# Reading the interface of a minibinder against exosporium protein C

The starting design was an 85-residue minibinder directed at exosporium protein C from Paenibacillus.

Target sequence, possibly a single domain of the protein: MAKTVLDYNAAVITPITNGISLPVPISPAGLGIATASVFIDPTIPGAVNNRVELKASIGLRFVGAGNIRTLVRIWRAGKEIYYGLQTNLFDDNIIINVEMVDVAPLGVQNYQLIIENQTPATTAFVSGPLVFSATAYSG

Starting binder sequence: SNPQFKLVPPGIDEDGEPPLMSSAEFREYVEQLLANAAAAKPSDRREILDGIEQIIDIYEQQNPDPDLALLAELRRRVREARAAQ

Structure prediction before any mutation:
Amino acid sequence: MAKTVLDYNAAVITPITNGISLPVPISPAGLGIATASVFIDPTIPGAVNNRVELKASIGLRFVGAGNIRTLVRIWRAGKEIYYGLQTNLFDDNIIINVEMVDVAPLGVQNYQLIIENQTPATTAFVSGPLVFSATAYSG
Amino acid sequence: SNPQFKLVPPGIDEDGEPPLMSSAEFREYVEQLLANAAAAKPSDRREILDGIEQIIDIYEQQNPDPDLALLAELRRRVREARAAQ
């Protein structure tokens, strides 16, 4: 049996490098950079056994010296469902790609993408591309 | 729902939605950026200062009761930092 798409939503804040330039707070403060929502319709067969595929492209730019540590988090209703730490050498631009799969409660589910800078002497910017999507499948 | 930028405070790991950064926390964030700008080479300094202006605008927009005196002070410090070099 083919799985059924329950819902899909995406945010394309900017599709290009340097389309935005927002500094990233130092951990444990952060910047919510995108949201995506899906409706897990309880009337659809297989919705209780859903899978929500989350994808993000997060373009960053750094100024400063040394190794840089960047934290990516995804929250669903106060639950941290993704915690990803990226360490990189100083570079003009990088793109962090996030792929993960959640099993969500029924009803409307909201996902918040958050980024934090763990290198106080370095300034990180969300520069683009910045894209975040959620696709919900039935079981 | 539309994408939104939200400045979130330190230490929010509990169940529930992250709240908005307080005025005190926002001041500390901007002060760290100003210190980084002061230590940076001219091209990097300009980029950091541009970023500060943007986050002040975002914080003011998302805050239902912003401390306007604080935001005016922080904007003045950005202008002074630009003029210094």

All structures and binding outcomes described here were computed, and none was measured.

The binder lay against the target with a short strand, its flanking loops and two helices. Strand residues Lys6 and Val8 formed backbone hydrogen bonds with target Gly32 and Gly30, while the preceding Phe5 rested among hydrophobic side chains. In the first helix, Tyr29 and Leu33 covered the target loop from Pro23 to Pro25, and Asn36 hydrogen-bonded to target Pro120 and Thr123. The second helix ran past target Leu22, Val63 and Phe125, and its Glu47 formed a salt bridge with target Arg61.

At each step, the binder was mutated and compared with the working design, the best one found up to then.

## Step 1: Ile58Leu

Ile58Leu left the modelled interaction about the same. In the second helix, isoleucine had packed against target Leu22, whereas leucine only grazed Leu22 and Leu31. The isomers offer similar hydrophobic bulk, and close packing here appeared to matter little. Ile58 was retained.

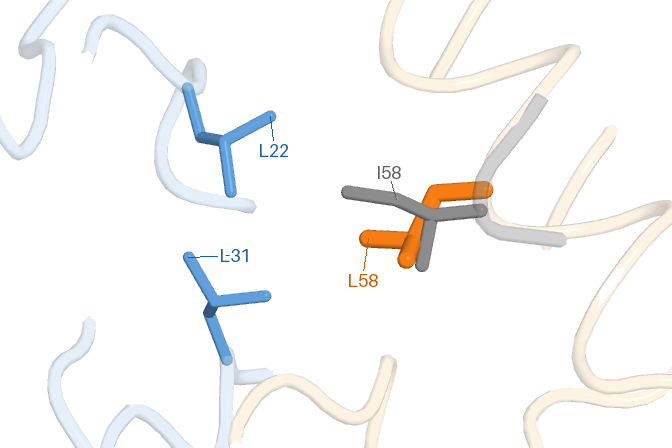
Ile58Leu beside target Leu22 and Leu31, with the old side chain gray, the new one orange and target residues blue. In every panel, a dashed line is a polar contact in that particular model; the text follows the consensus of the predictions, so the two can differ.

## Step 2: Phe5Tyr

The predicted effect of Phe5Tyr was neutral. The loop phenylalanine had contacted target Leu22, Leu31, Ile33 and Leu130, and tyrosine kept only Leu22 and Ile33. A hydroxyl offers little to such nonpolar surroundings, but the ring probably preserved enough packing. The mutation was set aside.

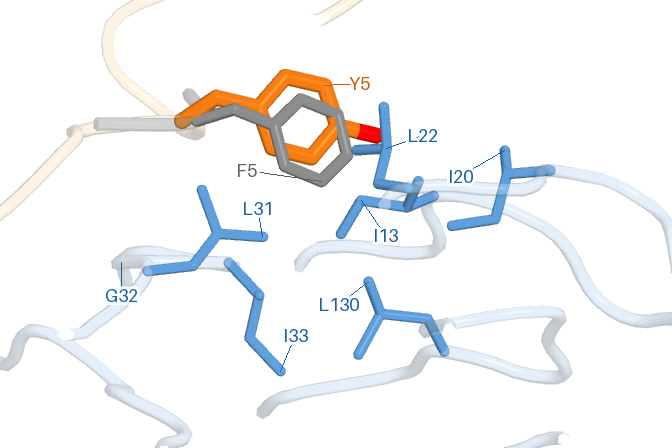
Phe5Tyr among target residues including Leu22, Leu31, Ile33 and Leu130.

## Step 3: Glu47Arg

With Glu47Arg, the modelled interaction was essentially unchanged. The second helix exchanged its salt bridge for a like charge near target Arg61, although the new arginine packed against both Arg61 and Phe125. Tolerance of a charge reversal suggested that the bridge contributed little, perhaps because water screens surface charges. Glu47 stayed.

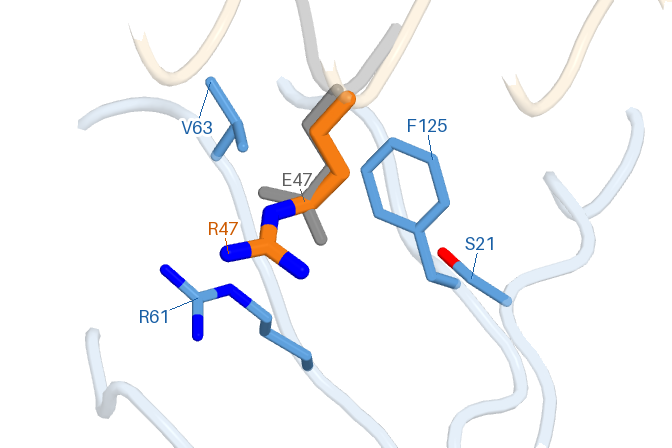
Glu47Arg with target Ser21, Arg61, Val63 and Phe125.

## Step 4: Leu33Trp

Leu33Trp weakened the modelled interaction. In the first helix, tryptophan kept leucine's contact with target Pro23 and reached Pro25 as well. However, binder Tyr29 lost its hydrogen bond to Pro23 and its packing on target Val24, and binder Phe5 left target Leu31. Binder Val8 and Gln32 gained contacts, but the indole seemed to fit only by unsettling its neighbours. Leu33 was kept.

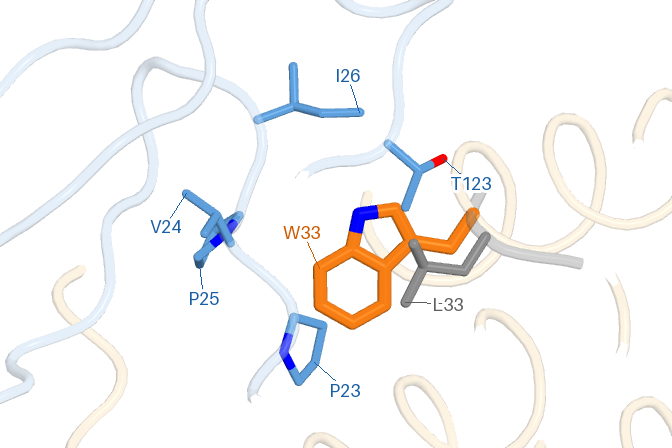
Leu33Trp near target Pro23, Val24, Pro25, Ile26 and Thr123.

## Step 5: Ile12Met and Tyr29Lys

Together, Ile12Met and Tyr29Lys had a strongly negative predicted effect. Ile12, in a loop, had only brushed target Trp75, while Tyr29 had packed on target Val24 and Pro25 and hydrogen-bonded to the Pro23 backbone. The mutant could not be placed reliably, so its contacts were unknown. Trading a ring for a charged chain over nonpolar residues was a plausible cause, though the mutations were not separated. Both were discarded.

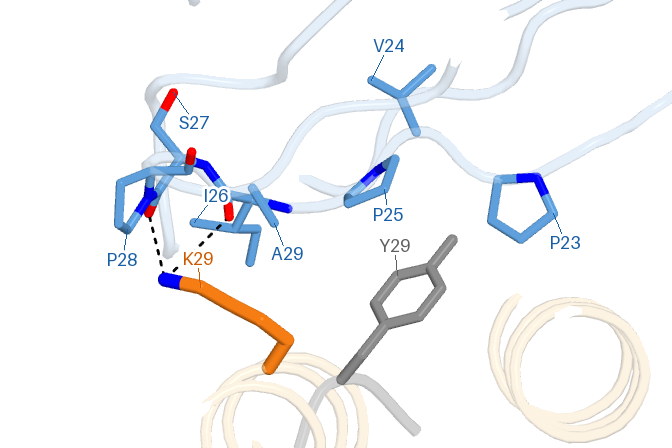
Tyr29Lys beside the target segment from Pro23 to Ala29.

## Step 6: Glu47Ala

Glu47Ala made no appreciable difference to predicted binding. Alanine could form no salt bridge and scarcely reached target Arg61 or Phe125. With acidic, basic and small side chains all faring alike, position 47 appeared to contribute little. The working design was unchanged.

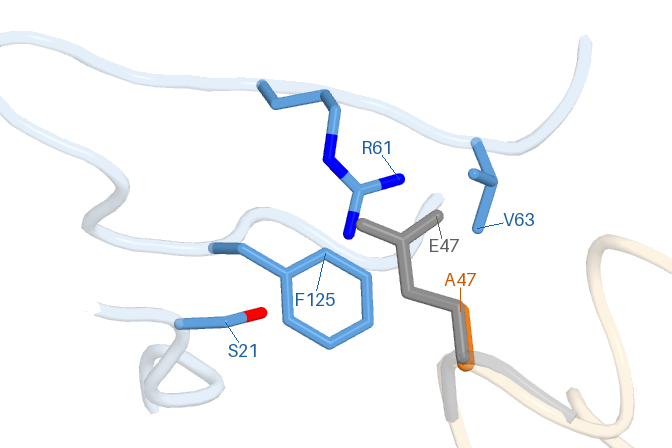
Glu47Ala with target Ser21, Arg61, Val63 and Phe125.

## Step 7: Tyr29Phe

The modelled interaction became stronger with Tyr29Phe. Removing the hydroxyl ended the hydrogen bond to the target Pro23 backbone, but the ring now packed on Pro23 as well as Val24 and Pro25. Binder Pro18 also gained contact with target Gln112. A hydrogen bond must repay the cost of taking its partners out of water, and this proline-rich surface seemed better served by a wholly nonpolar ring. The mutant became the working design.

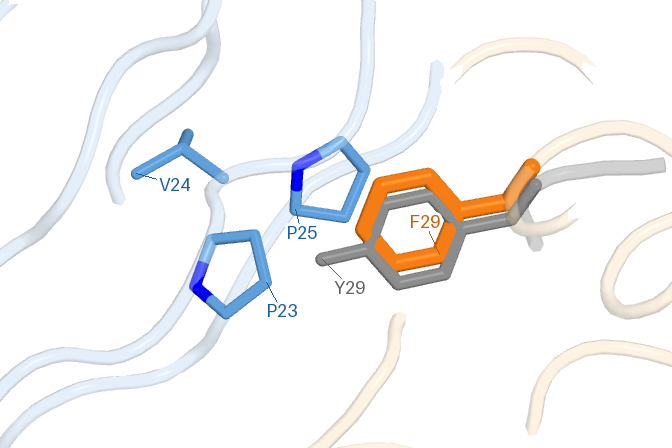
Tyr29Phe against target Pro23, Val24 and Pro25.

## Step 8: Lys6Val and Ser43Lys

Lys6Val combined with Ser43Lys had a positive predicted effect. Strand position 6 kept its backbone hydrogen bond with target Gly32, and position 43, in the second helix, had no lasting target contact before or after. Binder Gln32 gained a hydrogen bond to the target Pro120 backbone, while binder Leu7, Gly16 and Pro18 lost contacts.

These changes did not readily explain the gain. Valine favors strand geometry, and lysine suits a helix better than serine does, so either might have steadied the binder. Both were carried forward.

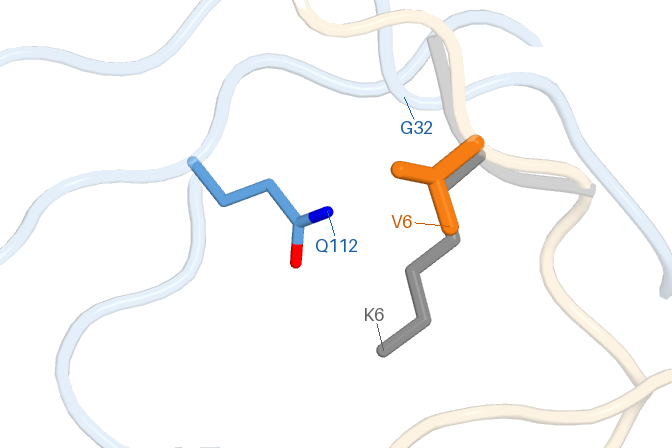
Lys6Val near target Gly32 and Gln112.

## Step 9: Asp13Ser

Predicted binding held steady with Asp13Ser. The loop aspartate had been at the fringe of target Trp75 and Gly78, and serine remained only loosely near Trp75. The negative charge seemed to have no important role at the interface. Asp13 remained in the working design.

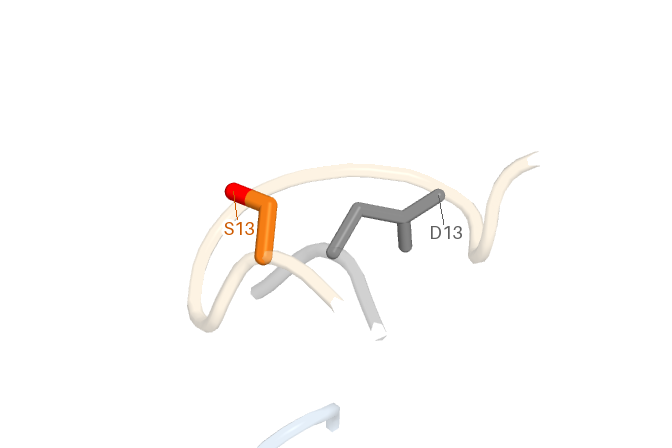
Asp13Ser, with no target residue near enough to be drawn.

## Step 10: Val6Leu and Leu33Ile

Pairing Val6Leu with Leu33Ile made the modelled interaction much weaker. Leu6 preserved the backbone bond to target Gly32, and binder Ile33 kept target Pro23 while adding Thr123, so the contacts gave no clear reason. Isoleucine branches close to the backbone and may have fitted the helix poorly, while leucine favors strands less than valine does. Neither could be blamed individually, and both were dropped.

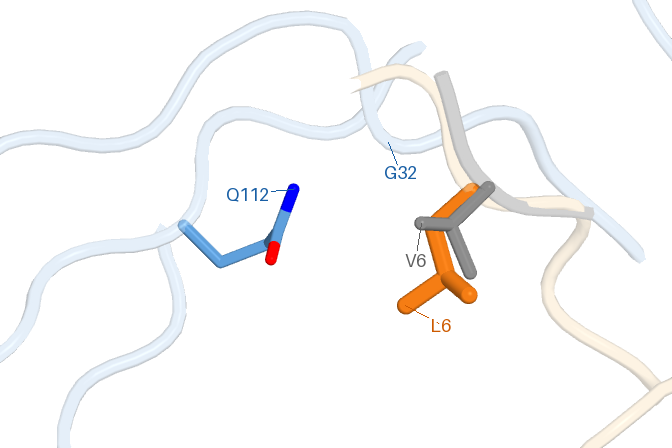
Val6Leu near target Gly32 and Gln112.

## Step 11: Asn36His

Asn36His was neutral in the prediction. From the first helix, histidine reproduced asparagine's hydrogen bonds to target Thr123 and the Pro120 backbone, although binder Gln32 lost its own bond to Pro120. Both side chains can donate and accept hydrogen bonds, which probably made them interchangeable. Asn36 was retained.

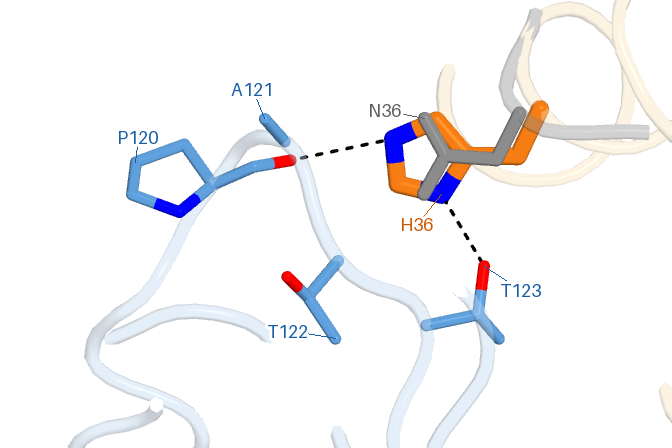
Asn36His beside target Pro120, Ala121, Thr122 and Thr123.

## Step 12: Gln4Phe and Val6Gly

The predicted effect of Gln4Phe with Val6Gly was negative. Like the loop glutamine before it, Phe4 only skimmed target Gly32, Ile33 and Ala34, adding a faint contact with Thr35. Gly6 kept the backbone bond to Gly32, but binder Ile12 lost its packing on target Trp75. Glycine may have loosened the strand, or the phenylalanine may have been left unfavorably exposed. The pair was not adopted.

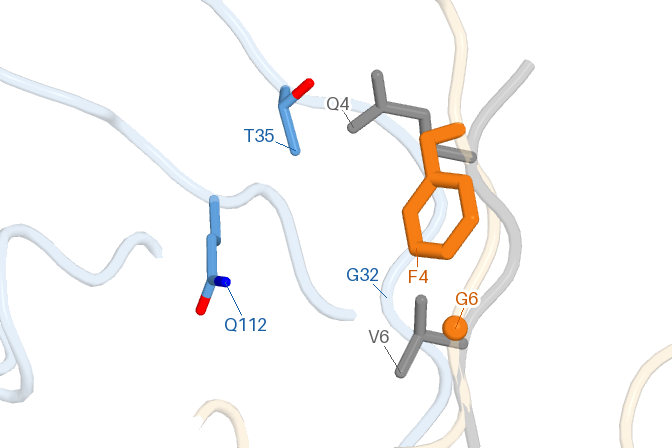
Gln4Phe and Val6Gly near target Gly32, Thr35 and Gln112.

## Step 13: Pro9Met

Pro9Met strengthened the modelled interaction. Just beyond the strand, proline had made only glancing contact with target Pro28 and Ala29, whereas methionine packed on Ala29. Binder Leu7 gained target Pro25 and Leu31, and binder Ile12 gained target Gly78. In exchange, binder Pro10 left Ala29 and binder Gln32 lost its bond to target Pro120.

Proline restricts backbone geometry, so replacing it with a flexible, nonpolar residue may have let the whole segment settle more closely. This mutant became the working design.

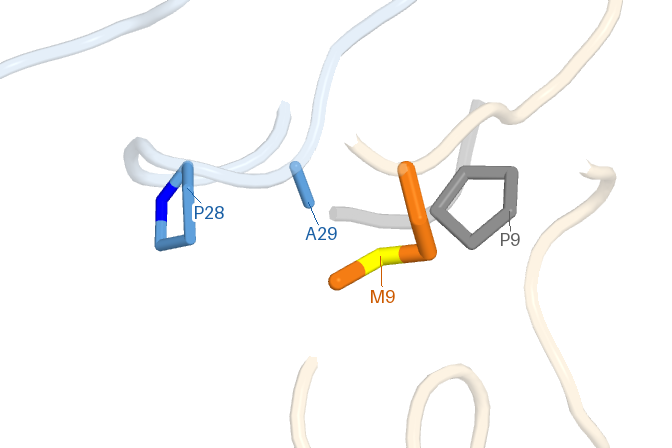
Pro9Met beside target Pro28 and Ala29.

## Step 14: Ile12Ala

Little changed in predicted binding with Ile12Ala. Isoleucine had packed on target Trp75 and Gly78, and alanine still reached Trp75. A methyl group was apparently sufficient at this loop position. The working design kept Ile12.

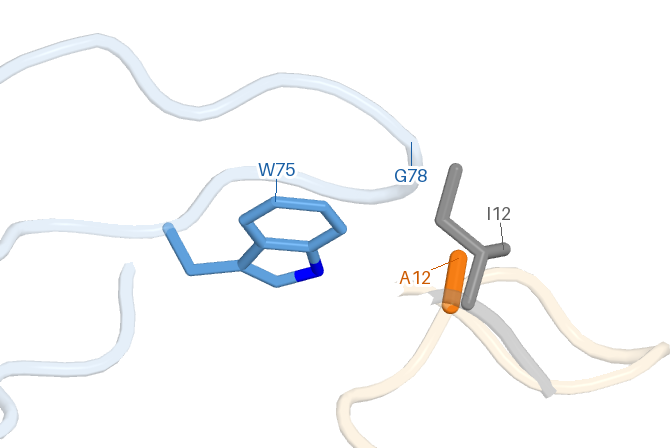
Ile12Ala with target Trp75 and Gly78.

## Step 15: Val6Arg

Val6Arg neither strengthened nor weakened the modelled interaction. The backbone bond to target Gly32 persisted, and binder Gln32 and Glu47 gained hydrogen bonds to target Pro120 and Ser21, respectively. Since arginine resembles the original lysine, the result cautioned against crediting valine alone for the gain in step 8. Position 6 seemed to act mainly through its backbone. Val6 stayed.

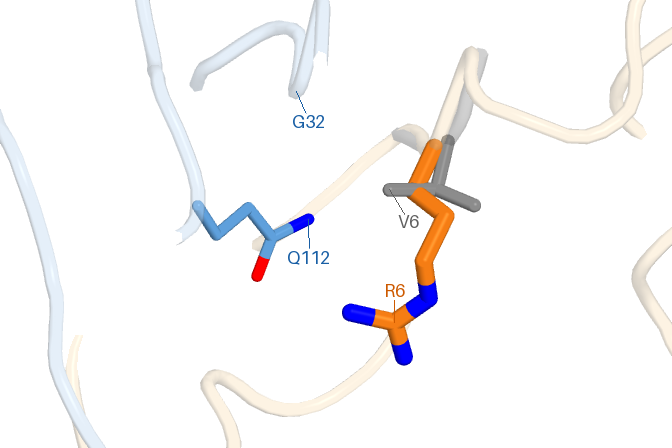
Val6Arg near target Gly32 and Gln112.

## Step 16: Gln4Pro

For Gln4Pro, the predicted effect was negligible. Both residues lay at the margin of target Gly32, and a regained bond from binder Gln32 to target Pro120 brought no evident benefit. This loop position apparently tolerated a constrained backbone. The mutation was not carried forward.

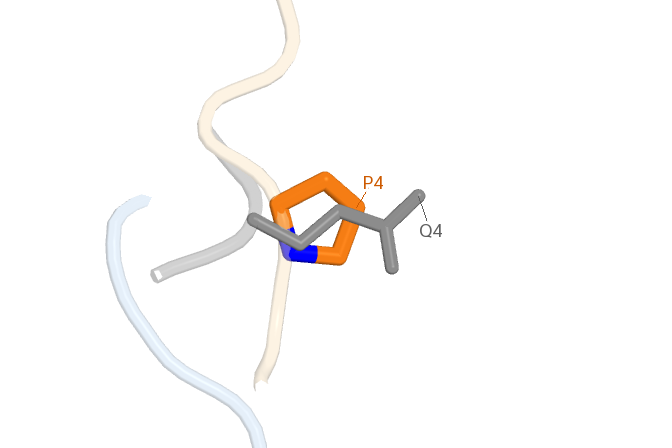
Gln4Pro, with no target residue close enough to appear.

## Step 17: Leu33Phe

The modelled interaction weakened sharply with Leu33Phe. Phenylalanine retained target Pro23 and added Thr123, but binder Phe29 lost Pro23, and binder Leu7 and Met21 both lost target Pro25. As with tryptophan, the new ring gained a contact while its neighbours lost theirs. Because the larger tryptophan had cost less, albeit in an earlier design, shape probably mattered as well as volume. Leu33 was retained.

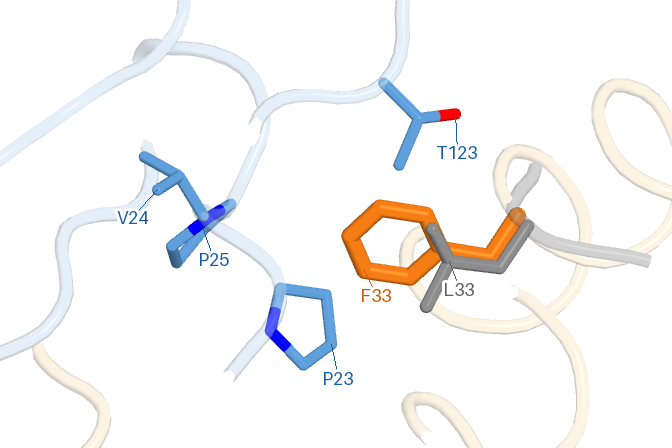
Leu33Phe near target Pro23, Val24, Pro25 and Thr123.

## Step 18: Phe29Met

Phe29Met had a large negative effect on predicted binding. Whereas the ring had spanned target Pro23, Val24 and Pro25, methionine held only Pro25. Binder Met21 also left Pro25 and binder Phe5 left target Ile20, and new contacts from binder Met9 and Gln32 did not compensate. Hydrophobicity alone seemed insufficient, with a broad, flat ring needed to cover this loop. Phe29 stayed.

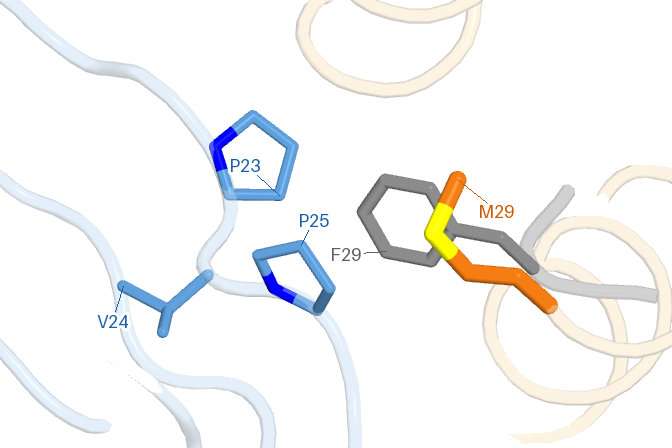
Phe29Met against target Pro23, Val24 and Pro25.

## Step 19: Phe5Trp and Leu33Glu

With Phe5Trp and Leu33Glu, the modelled interaction was far weaker. Trp5 kept target Ile13, Ile20, Leu22 and Ile33 but lost Leu130. Glu33 still packed on target Pro23 and added packing and a hydrogen bond with Thr123, while binder Met21 lost target Pro25. Partly burying a carboxylate may have cost more than the new bond returned, though the larger ring at position 5 could also have contributed. Both mutations were discarded.

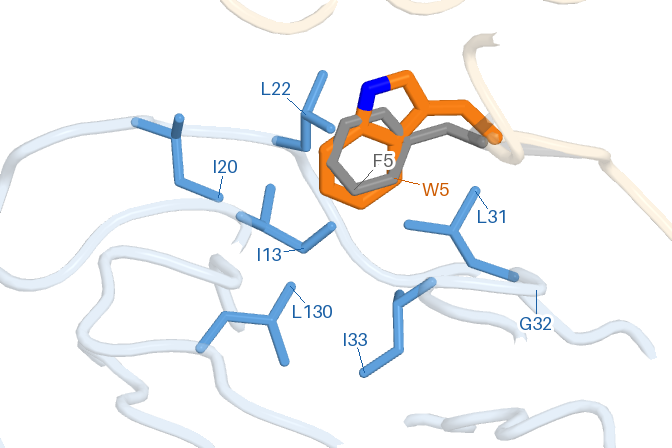
Phe5Trp among target residues including Ile13, Ile20, Leu22, Ile33 and Leu130.

## The final design

The best design overall came from step 13 and carried Lys6Val, Pro9Met, Tyr29Phe and Ser43Lys. Its predicted binding was much stronger than that of the starting design, and its interface was modelled with confidence.

Final binder sequence: SNPQFVLVMPGIDEDGEPPLMSSAEFREFVEQLLANAAAAKPKDRREILDGIEQIIDIYEQQNPDPDLALLAELRRRVREARAAQ

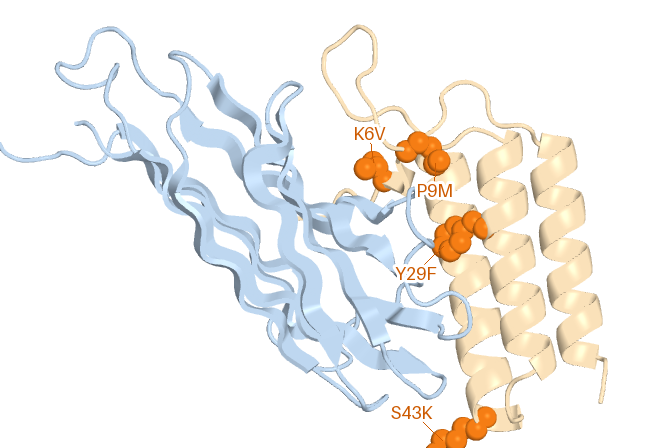
The final complex, with the target pale blue, the binder pale orange and the side chains that differ from the start as orange spheres.

## What this target wants from a binder

The predictions favored close, nonpolar coverage of the target loop from Pro23 to Pro25. Binder position 29 did best with phenylalanine, ahead of tyrosine and far ahead of methionine. At position 33, the predictions favored leucine: aromatic replacements fared worse on their own, and isoleucine and glutamate fared much worse alongside other mutations.

The favored design also paired its strand with target Gly30 and Gly32 through positions 8 and 6, with methionine preferred to proline at position 9. Phenylalanine or tyrosine served at position 5, facing target Leu22 and Ile33, and asparagine or histidine supplied the hydrogen bonds from position 36 to target Pro120 and Thr123. Binder positions 4, 12, 13, 47 and 58 tolerated the single mutations tried, and the salt bridge to target Arg61 appeared dispensable.

The changes to avoid, according to the predictions, were losing the ring at position 29 and crowding it from position 33. Charged residues at either position, and glycine in the strand, also warranted caution, although each was tried only as part of a pair.